Biochemist: The target is a WGR domain-containing protein from Aquibacillus: MTSVLYQAKVGDGFTKKGILRKNSLFKTAGEAVSEALALKEVLDKKYKNKIKWDYNGDMSGSLEKVKILQGLLNRENEKIPFFLQIVAVDDQTSKVKPTTPKKPHTISKADKKMASEALSFLK

The starting minibinder is: SRRRRLLEYLSMQLDILEDEIDENGPGPVAEKLISFYEGNFSESEVRELFEEVYEAFRARRRARRAAAA

Structural biologist: Every structure and binding outcome here is predicted rather than measured.

Biochemist: What about changing binder Arg5 to Asn, Phe36 to Tyr and Tyr37 to Glu?

Structural biologist: Arg5 grazes target Glu78, Phe36 lies along the target's Thr15–Ile19 loop, and Tyr37 hydrogen-bonds to target Asp12 while touching Phe14 and Thr15. This candidate ranks worse than the start, our reference. Of those partners, Glu37 keeps only Thr15, so losing that ring may matter.

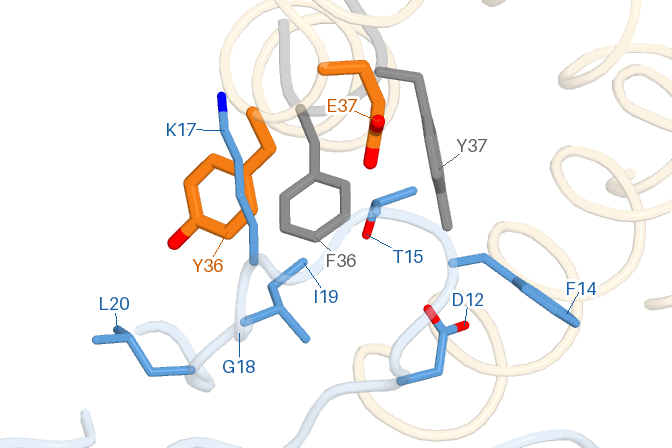
Phe36 to Tyr and Tyr37 to Glu near target Asp12, Phe14 and Ile19, with old side chains gray, new ones orange and target residues blue. In every panel, a dashed line is a polar contact in that particular model; the description keeps to bonds found in a majority of the models.

Biochemist: And Leu17 to Val, Phe36 to Ala and Phe41 to Ile?

Structural biologist: Leu17 brushes target Ile19, Phe36 covers the loop, and Phe41 meets target Phe14. Binding is predicted to be far weaker, with no reliable placement. Removing two rings probably strips away nonpolar packing.

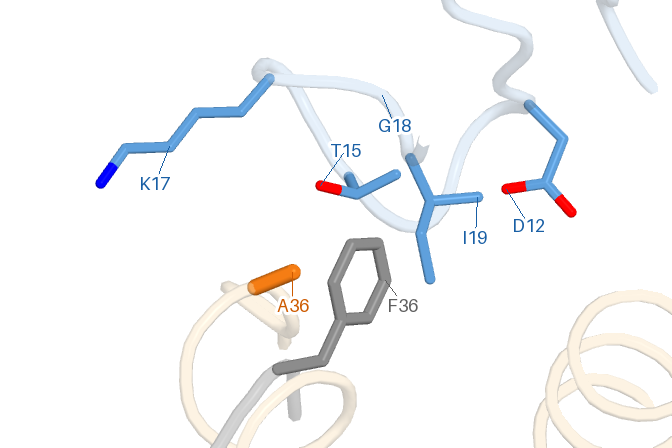
Phe36 to Ala beside target Thr15, Lys17 and Ile19.

Biochemist: Glu20 to Tyr with Phe36 to Lys?

Structural biologist: Glu20 hydrogen-bonds to the backbone of target Lys22, and Phe36 rests against target Lys17. The pair ranks far worse, and docking becomes uncertain. Both substitutions make the surface more positive near target lysines, a plausible liability.

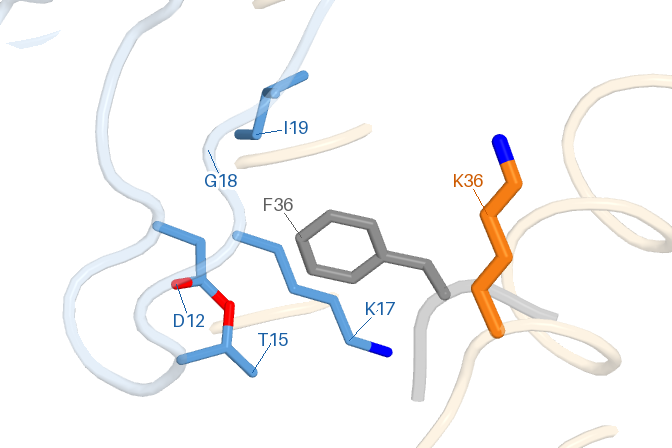
Phe36 to Lys, overlaid on the reference pose near target Lys17 and Ile19.

Biochemist: How about Asp15 to Lys, Asp19 to Gln and Lys32 to Asn?

Structural biologist: Asp15 and Asp19 form salt bridges with target Lys46 and Lys102, respectively; Lys32 bonds to target Leu20's backbone. These changes are expected to reduce affinity sharply, and no convincing complex emerges. Lys15 may turn attraction to target Lys46 into repulsion.

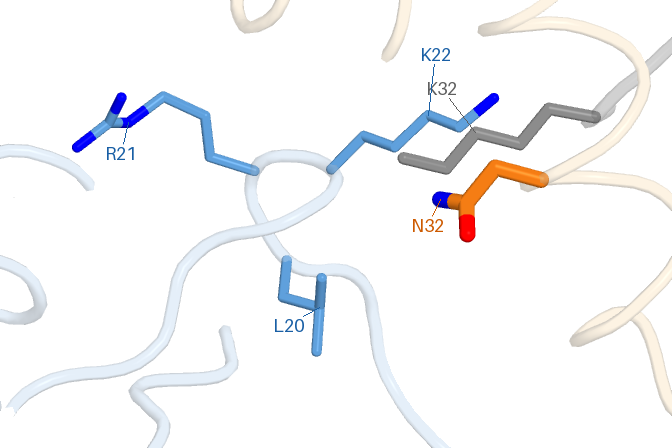
Lys32 to Asn near target Leu20, Arg21 and Lys22.

Biochemist: Suppose Met12 goes to Glu, Gln13 to Val and Phe36 to Gln?

Structural biologist: Met12 nestles against target Leu43 and Lys46, while Gln13 and Phe36 both touch target Ile19. The combination is predicted to be very harmful, leaving the binding mode unresolved. Polar replacements for Met12 and Phe36 probably suit those greasy contacts poorly.

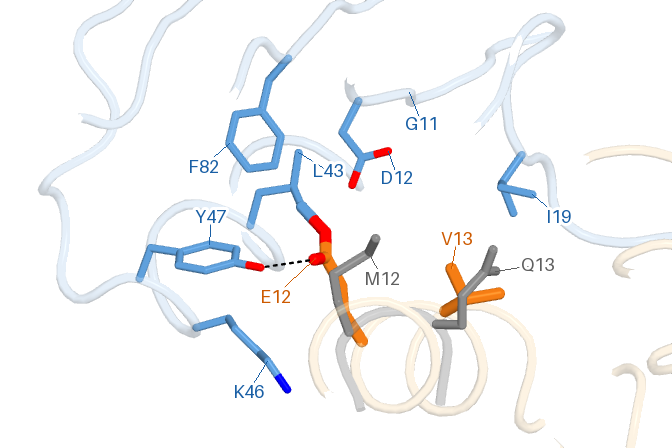
Met12 to Glu and Gln13 to Val near target Ile19, Leu43 and Lys46.

Biochemist: What of Glu8 to Met with Phe36 to Tyr?

Structural biologist: Glu8 hydrogen-bonds to target Tyr47 and pairs with Arg75; Phe36 lines the loop. This is predicted to be harmless, without displacing the reference. Met8 packs against target Tyr47, Arg75 and Ile80, perhaps offsetting the lost salt bridge, and Tyr36 preserves the loop contacts.

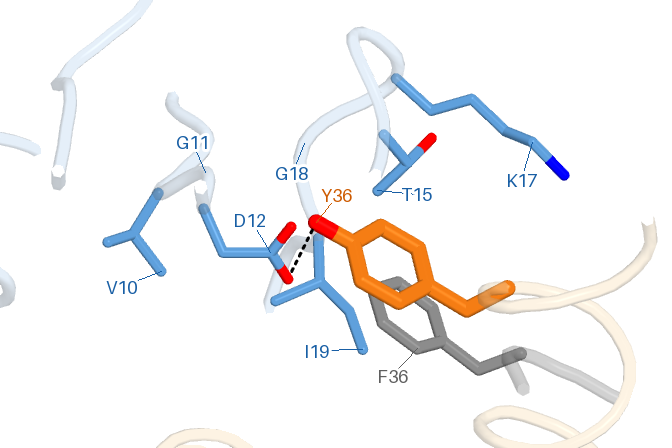
Phe36 to Tyr along target Thr15, Lys17, Gly18 and Ile19.

Biochemist: Tyr9 to Met, Leu17 to Val and Glu20 to Leu?

Structural biologist: Tyr9 leans on target Phe14, Leu17 skims Ile19, and Glu20 engages Lys22. The candidate ranks much worse and has no dependable orientation. Losing the acid near target Lys22 could contribute, as could valine's poor fit to helices.

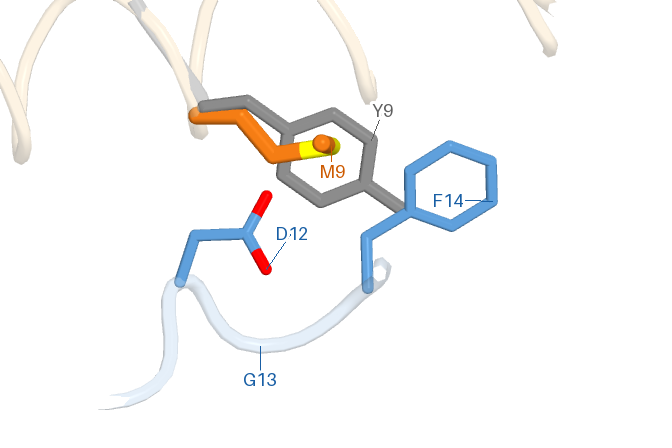
Tyr9 to Met, overlaid on the reference pose near target Asp12 and Phe14.

Biochemist: What happens with Gln13 to Asp, Asn24 to Asp and Glu38 to Lys?

Structural biologist: Gln13 touches target Ile19, while Asn24 and Glu38 only just reach target Lys22 and Lys17, respectively. It ranks about level, so the reference stays. Asp24 gains a salt bridge to target Lys22, but binder Tyr37 loses its bond to target Asp12; the effects may cancel.

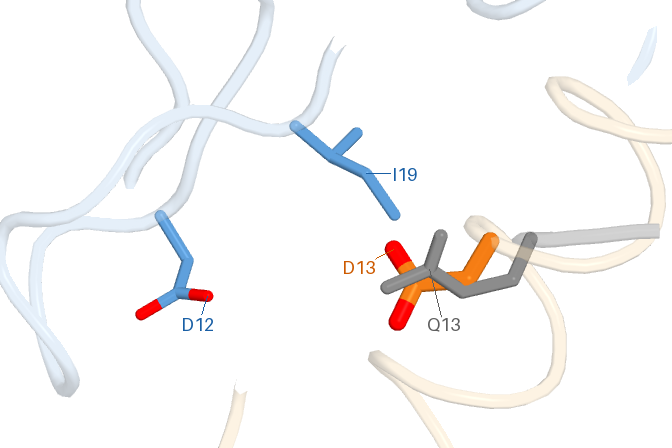
Gln13 to Asp near target Asp12 and Ile19.

Biochemist: And Arg5 to Gln, Glu8 to Tyr and Tyr9 to Val?

Structural biologist: Arg5 lies at the edge of target Glu78, Glu8 binds Tyr47 and Arg75, and Tyr9 contacts Phe14. The set is expected to hurt. Yet Tyr8 spreads across target Tyr47, Leu73, Arg75 and Ile80, and Val9 still reaches Phe14, so the contacts offer no clear explanation.

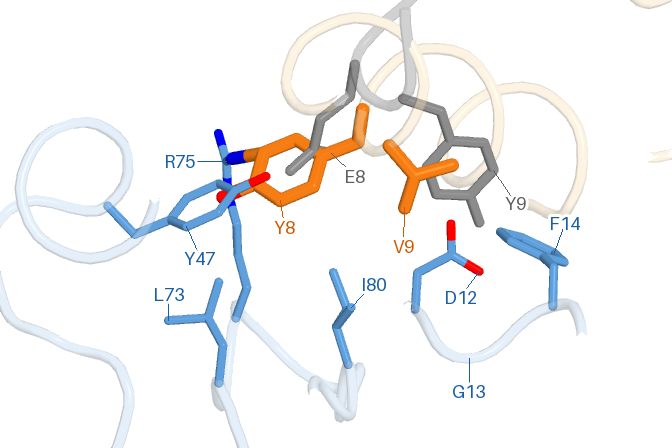
Glu8 to Tyr and Tyr9 to Val near target Phe14, Tyr47, Arg75 and Ile80.

Biochemist: Met12 to Gln with Asp15 to Gln?

Structural biologist: Both old residues meet target Lys46, one by packing and one by charge, and Met12 also touches target Leu43. This candidate is predicted to bind far more weakly, with no trustworthy pose. Glutamine offers neither a hydrophobic tip nor a negative charge, which likely loosens the grip on this target helix.

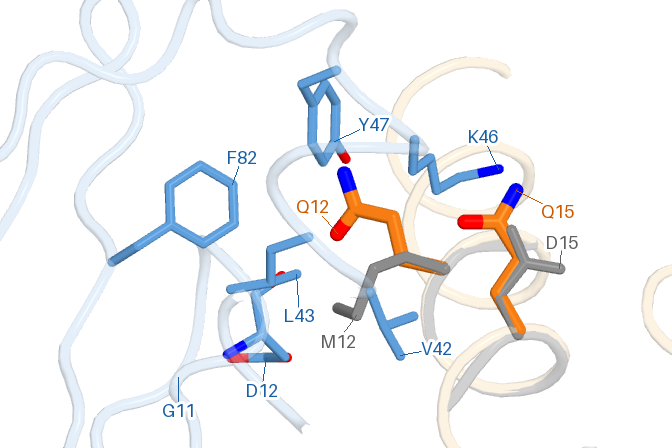
Met12 to Gln and Asp15 to Gln, overlaid on the reference pose near target Leu43 and Lys46.

Biochemist: How do Glu20 to Asp, Asn40 to His and Phe41 to Met fare?

Structural biologist: Glu20 holds target Lys22, while Asn40 and Phe41, in a binder loop, flank target Phe14. The candidate ranks better and becomes the reference. Asp20 retains the backbone bond and adds target Arg21, His40 extends to target Thr15, and Met41 keeps Phe14. Broader coverage of the target loop may explain the gain, though no single substitution can be credited.

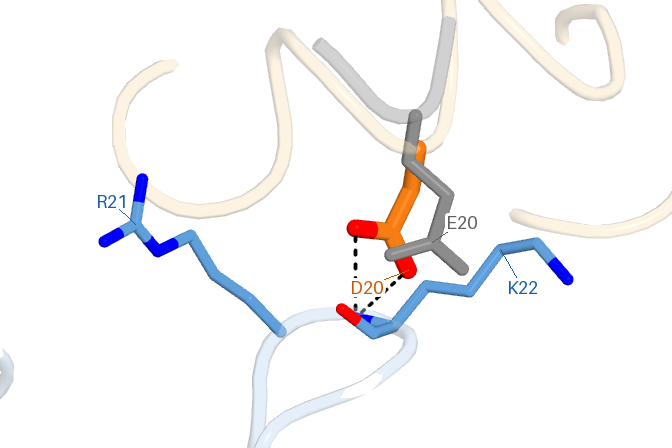
Glu20 to Asp beside target Arg21 and Lys22.

Biochemist: On that background, what about Gln13 to Asp and Asn24 to Asp?

Structural biologist: Gln13 sits against target Ile19, and Asn24 against target Lys22. The pair is expected to enhance affinity and is carried forward. Asp13 keeps its contact, Asp24 adds a salt bridge to target Lys22, and binder Leu17 settles onto target Ile19. Charge pairing probably helps. The earlier level result had both Lys38 and a different background, so either could account for the difference.

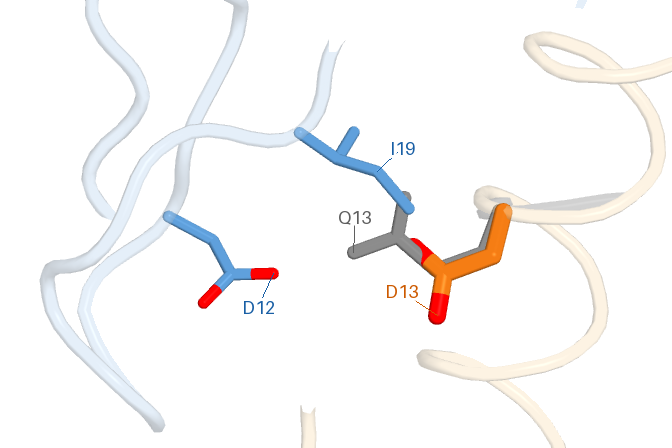
Gln13 to Asp beside target Asp12 and Ile19.

Biochemist: Lys32 to Gln and Arg61 to Gln?

Structural biologist: Lys32 bonds to the backbone of target Leu20; Arg61 has no lasting partner. Predicted affinity hardly changes, and the reference stands. Gln32 merely brushes target Ile19 and Leu20, suggesting that hydrogen bond is dispensable.

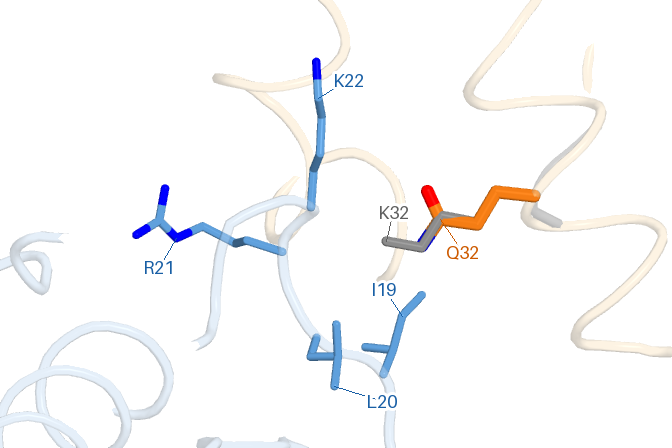
Lys32 to Gln near target Ile19, Leu20 and Lys22.

Biochemist: What about Ser11 to Arg with His40 to Gly?

Structural biologist: Ser11 hydrogen-bonds to target Lys46, and His40 covers target Phe14 and Thr15. Together they are expected to hurt badly. Arg11 scarcely reaches Lys46, Gly40 loses touch with the target, and binder Ile16 leaves target Leu39. Weakening two separate footholds is the likely cause.

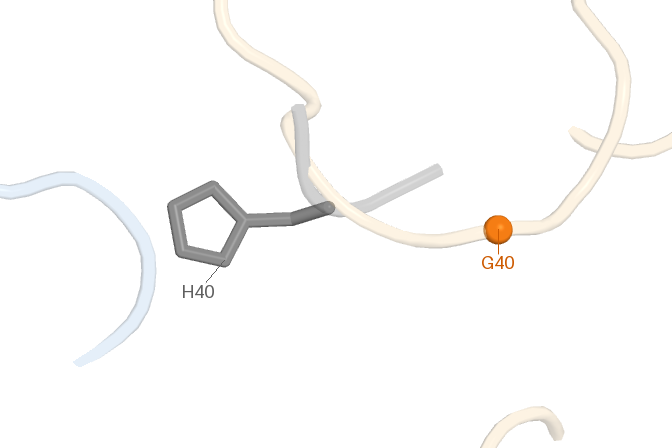
His40 to Gly, with the old binder overlaid on the new pose and no target residue near enough to draw.

Biochemist: Asp19 to Pro, Glu38 to Arg and His40 to Met?

Structural biologist: Asp19 pairs with target Lys102, Glu38 grazes Lys17, and His40 rests on Phe14 and Thr15. This ranks far worse, with no credible docked structure. Arg38 might repel target Lys17, or methionine might fit the loop poorly, but the causes cannot be separated.

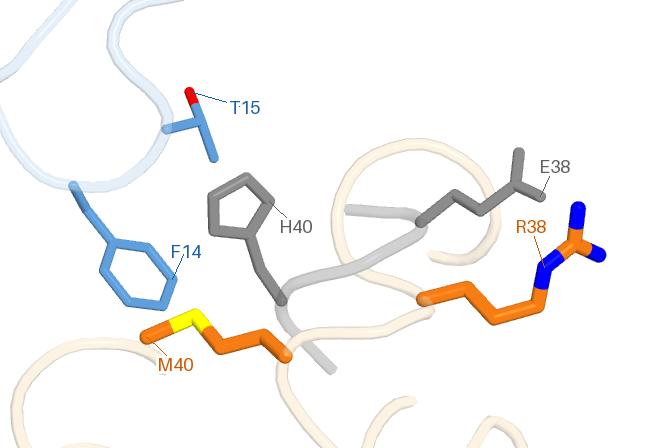
His40 to Met and Glu38 to Arg, overlaid on the reference pose near target Phe14 and Thr15.

Biochemist: And Asp19 to Pro with Phe36 to His and Val53 to Ala?

Structural biologist: Asp19 has that salt bridge, Phe36 lies on the target loop, and Val53 makes no stable target contact. The candidate is predicted to bind more tightly and becomes the reference. Pro19 packs against target Arg21, while His36 stays on target Thr15 and Lys17 and adds a hydrogen bond to Thr15. A polar ring may suit that site, and proline alone seems unlikely to explain the preceding setback.

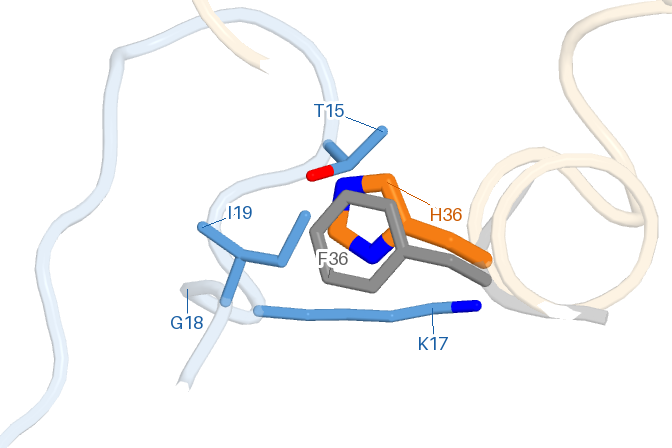
Phe36 to His beside target Thr15, Lys17 and Ile19.

Biochemist: Ser11 to Glu, Glu23 to Trp and Tyr37 to Asp?

Structural biologist: Ser11 bonds to target Lys46, Glu23 pairs with Lys22, and Tyr37 packs against Phe14 and Thr15. The trio is predicted to be severely harmful, and the placement is unreliable. Giving up both a salt bridge and a ring probably outweighs any attraction between Glu11 and target Lys46.

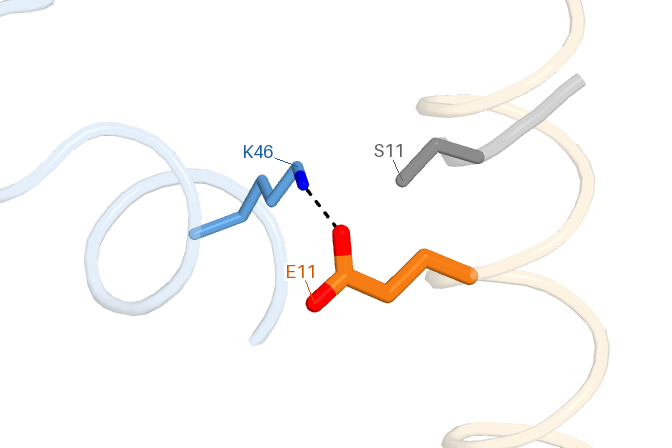
Ser11 to Glu beside target Lys46.

Biochemist: What of Ser11 to Arg, Pro19 to Asp and Tyr37 to Gly?

Structural biologist: The old residues touch target Lys46, Arg21 and Phe14, respectively. Much weaker binding is predicted, without a well-defined complex. Asp19 was present in earlier references, so suspicion falls more on Arg11 facing a lysine and Gly37 removing a ring from a helix.

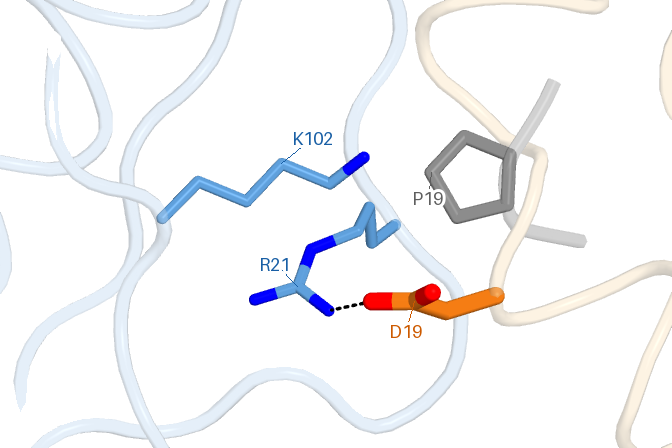
Pro19 to Asp near target Arg21 and Lys102.

Biochemist: Which design is best overall?

Structural biologist: The one carrying Asp13, Pro19, Asp20, Asp24, His36, His40, Met41 and Ala53. It ranks far better than the start, with a confidently predicted interface: SRRRRLLEYLSMDLDILEPDIDEDGPGPVAEKLISHYEGHMSESEVRELFEEAYEAFRARRRARRAAAA

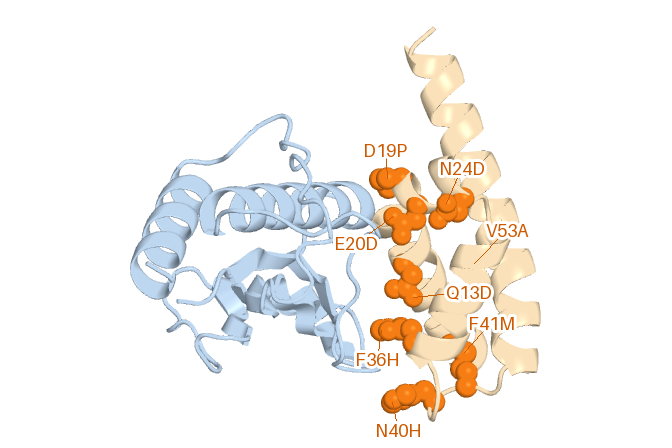
The final complex, with the target pale blue, the binder pale orange and side chains that differ from the start as orange spheres.

Biochemist: So what does this target want from a binder?

Structural biologist: The predictions favor a first helix with a nonpolar center: Met12 against target Leu43 and Phe82, and the untested Ile16 against Val10, Leu39, Val42 and Leu43. Around it, they favor small Ser11 and acidic Asp15 at target Lys46, and acids at binder positions 20, 23 and 24 near target Lys22. Rings at binder positions 9, 36, 37 and 40 cover the target's Phe14–Lys17 loop, with histidine at 36 and 40 in the best design. Binder positions 8 and 32 look more forgiving.

Since substitutions always came in groups, these preferences are inferences. The predictions argue against polar residues at binder position 12, positive charges facing target Lys46, and removing the rings at 36, 37 or 40.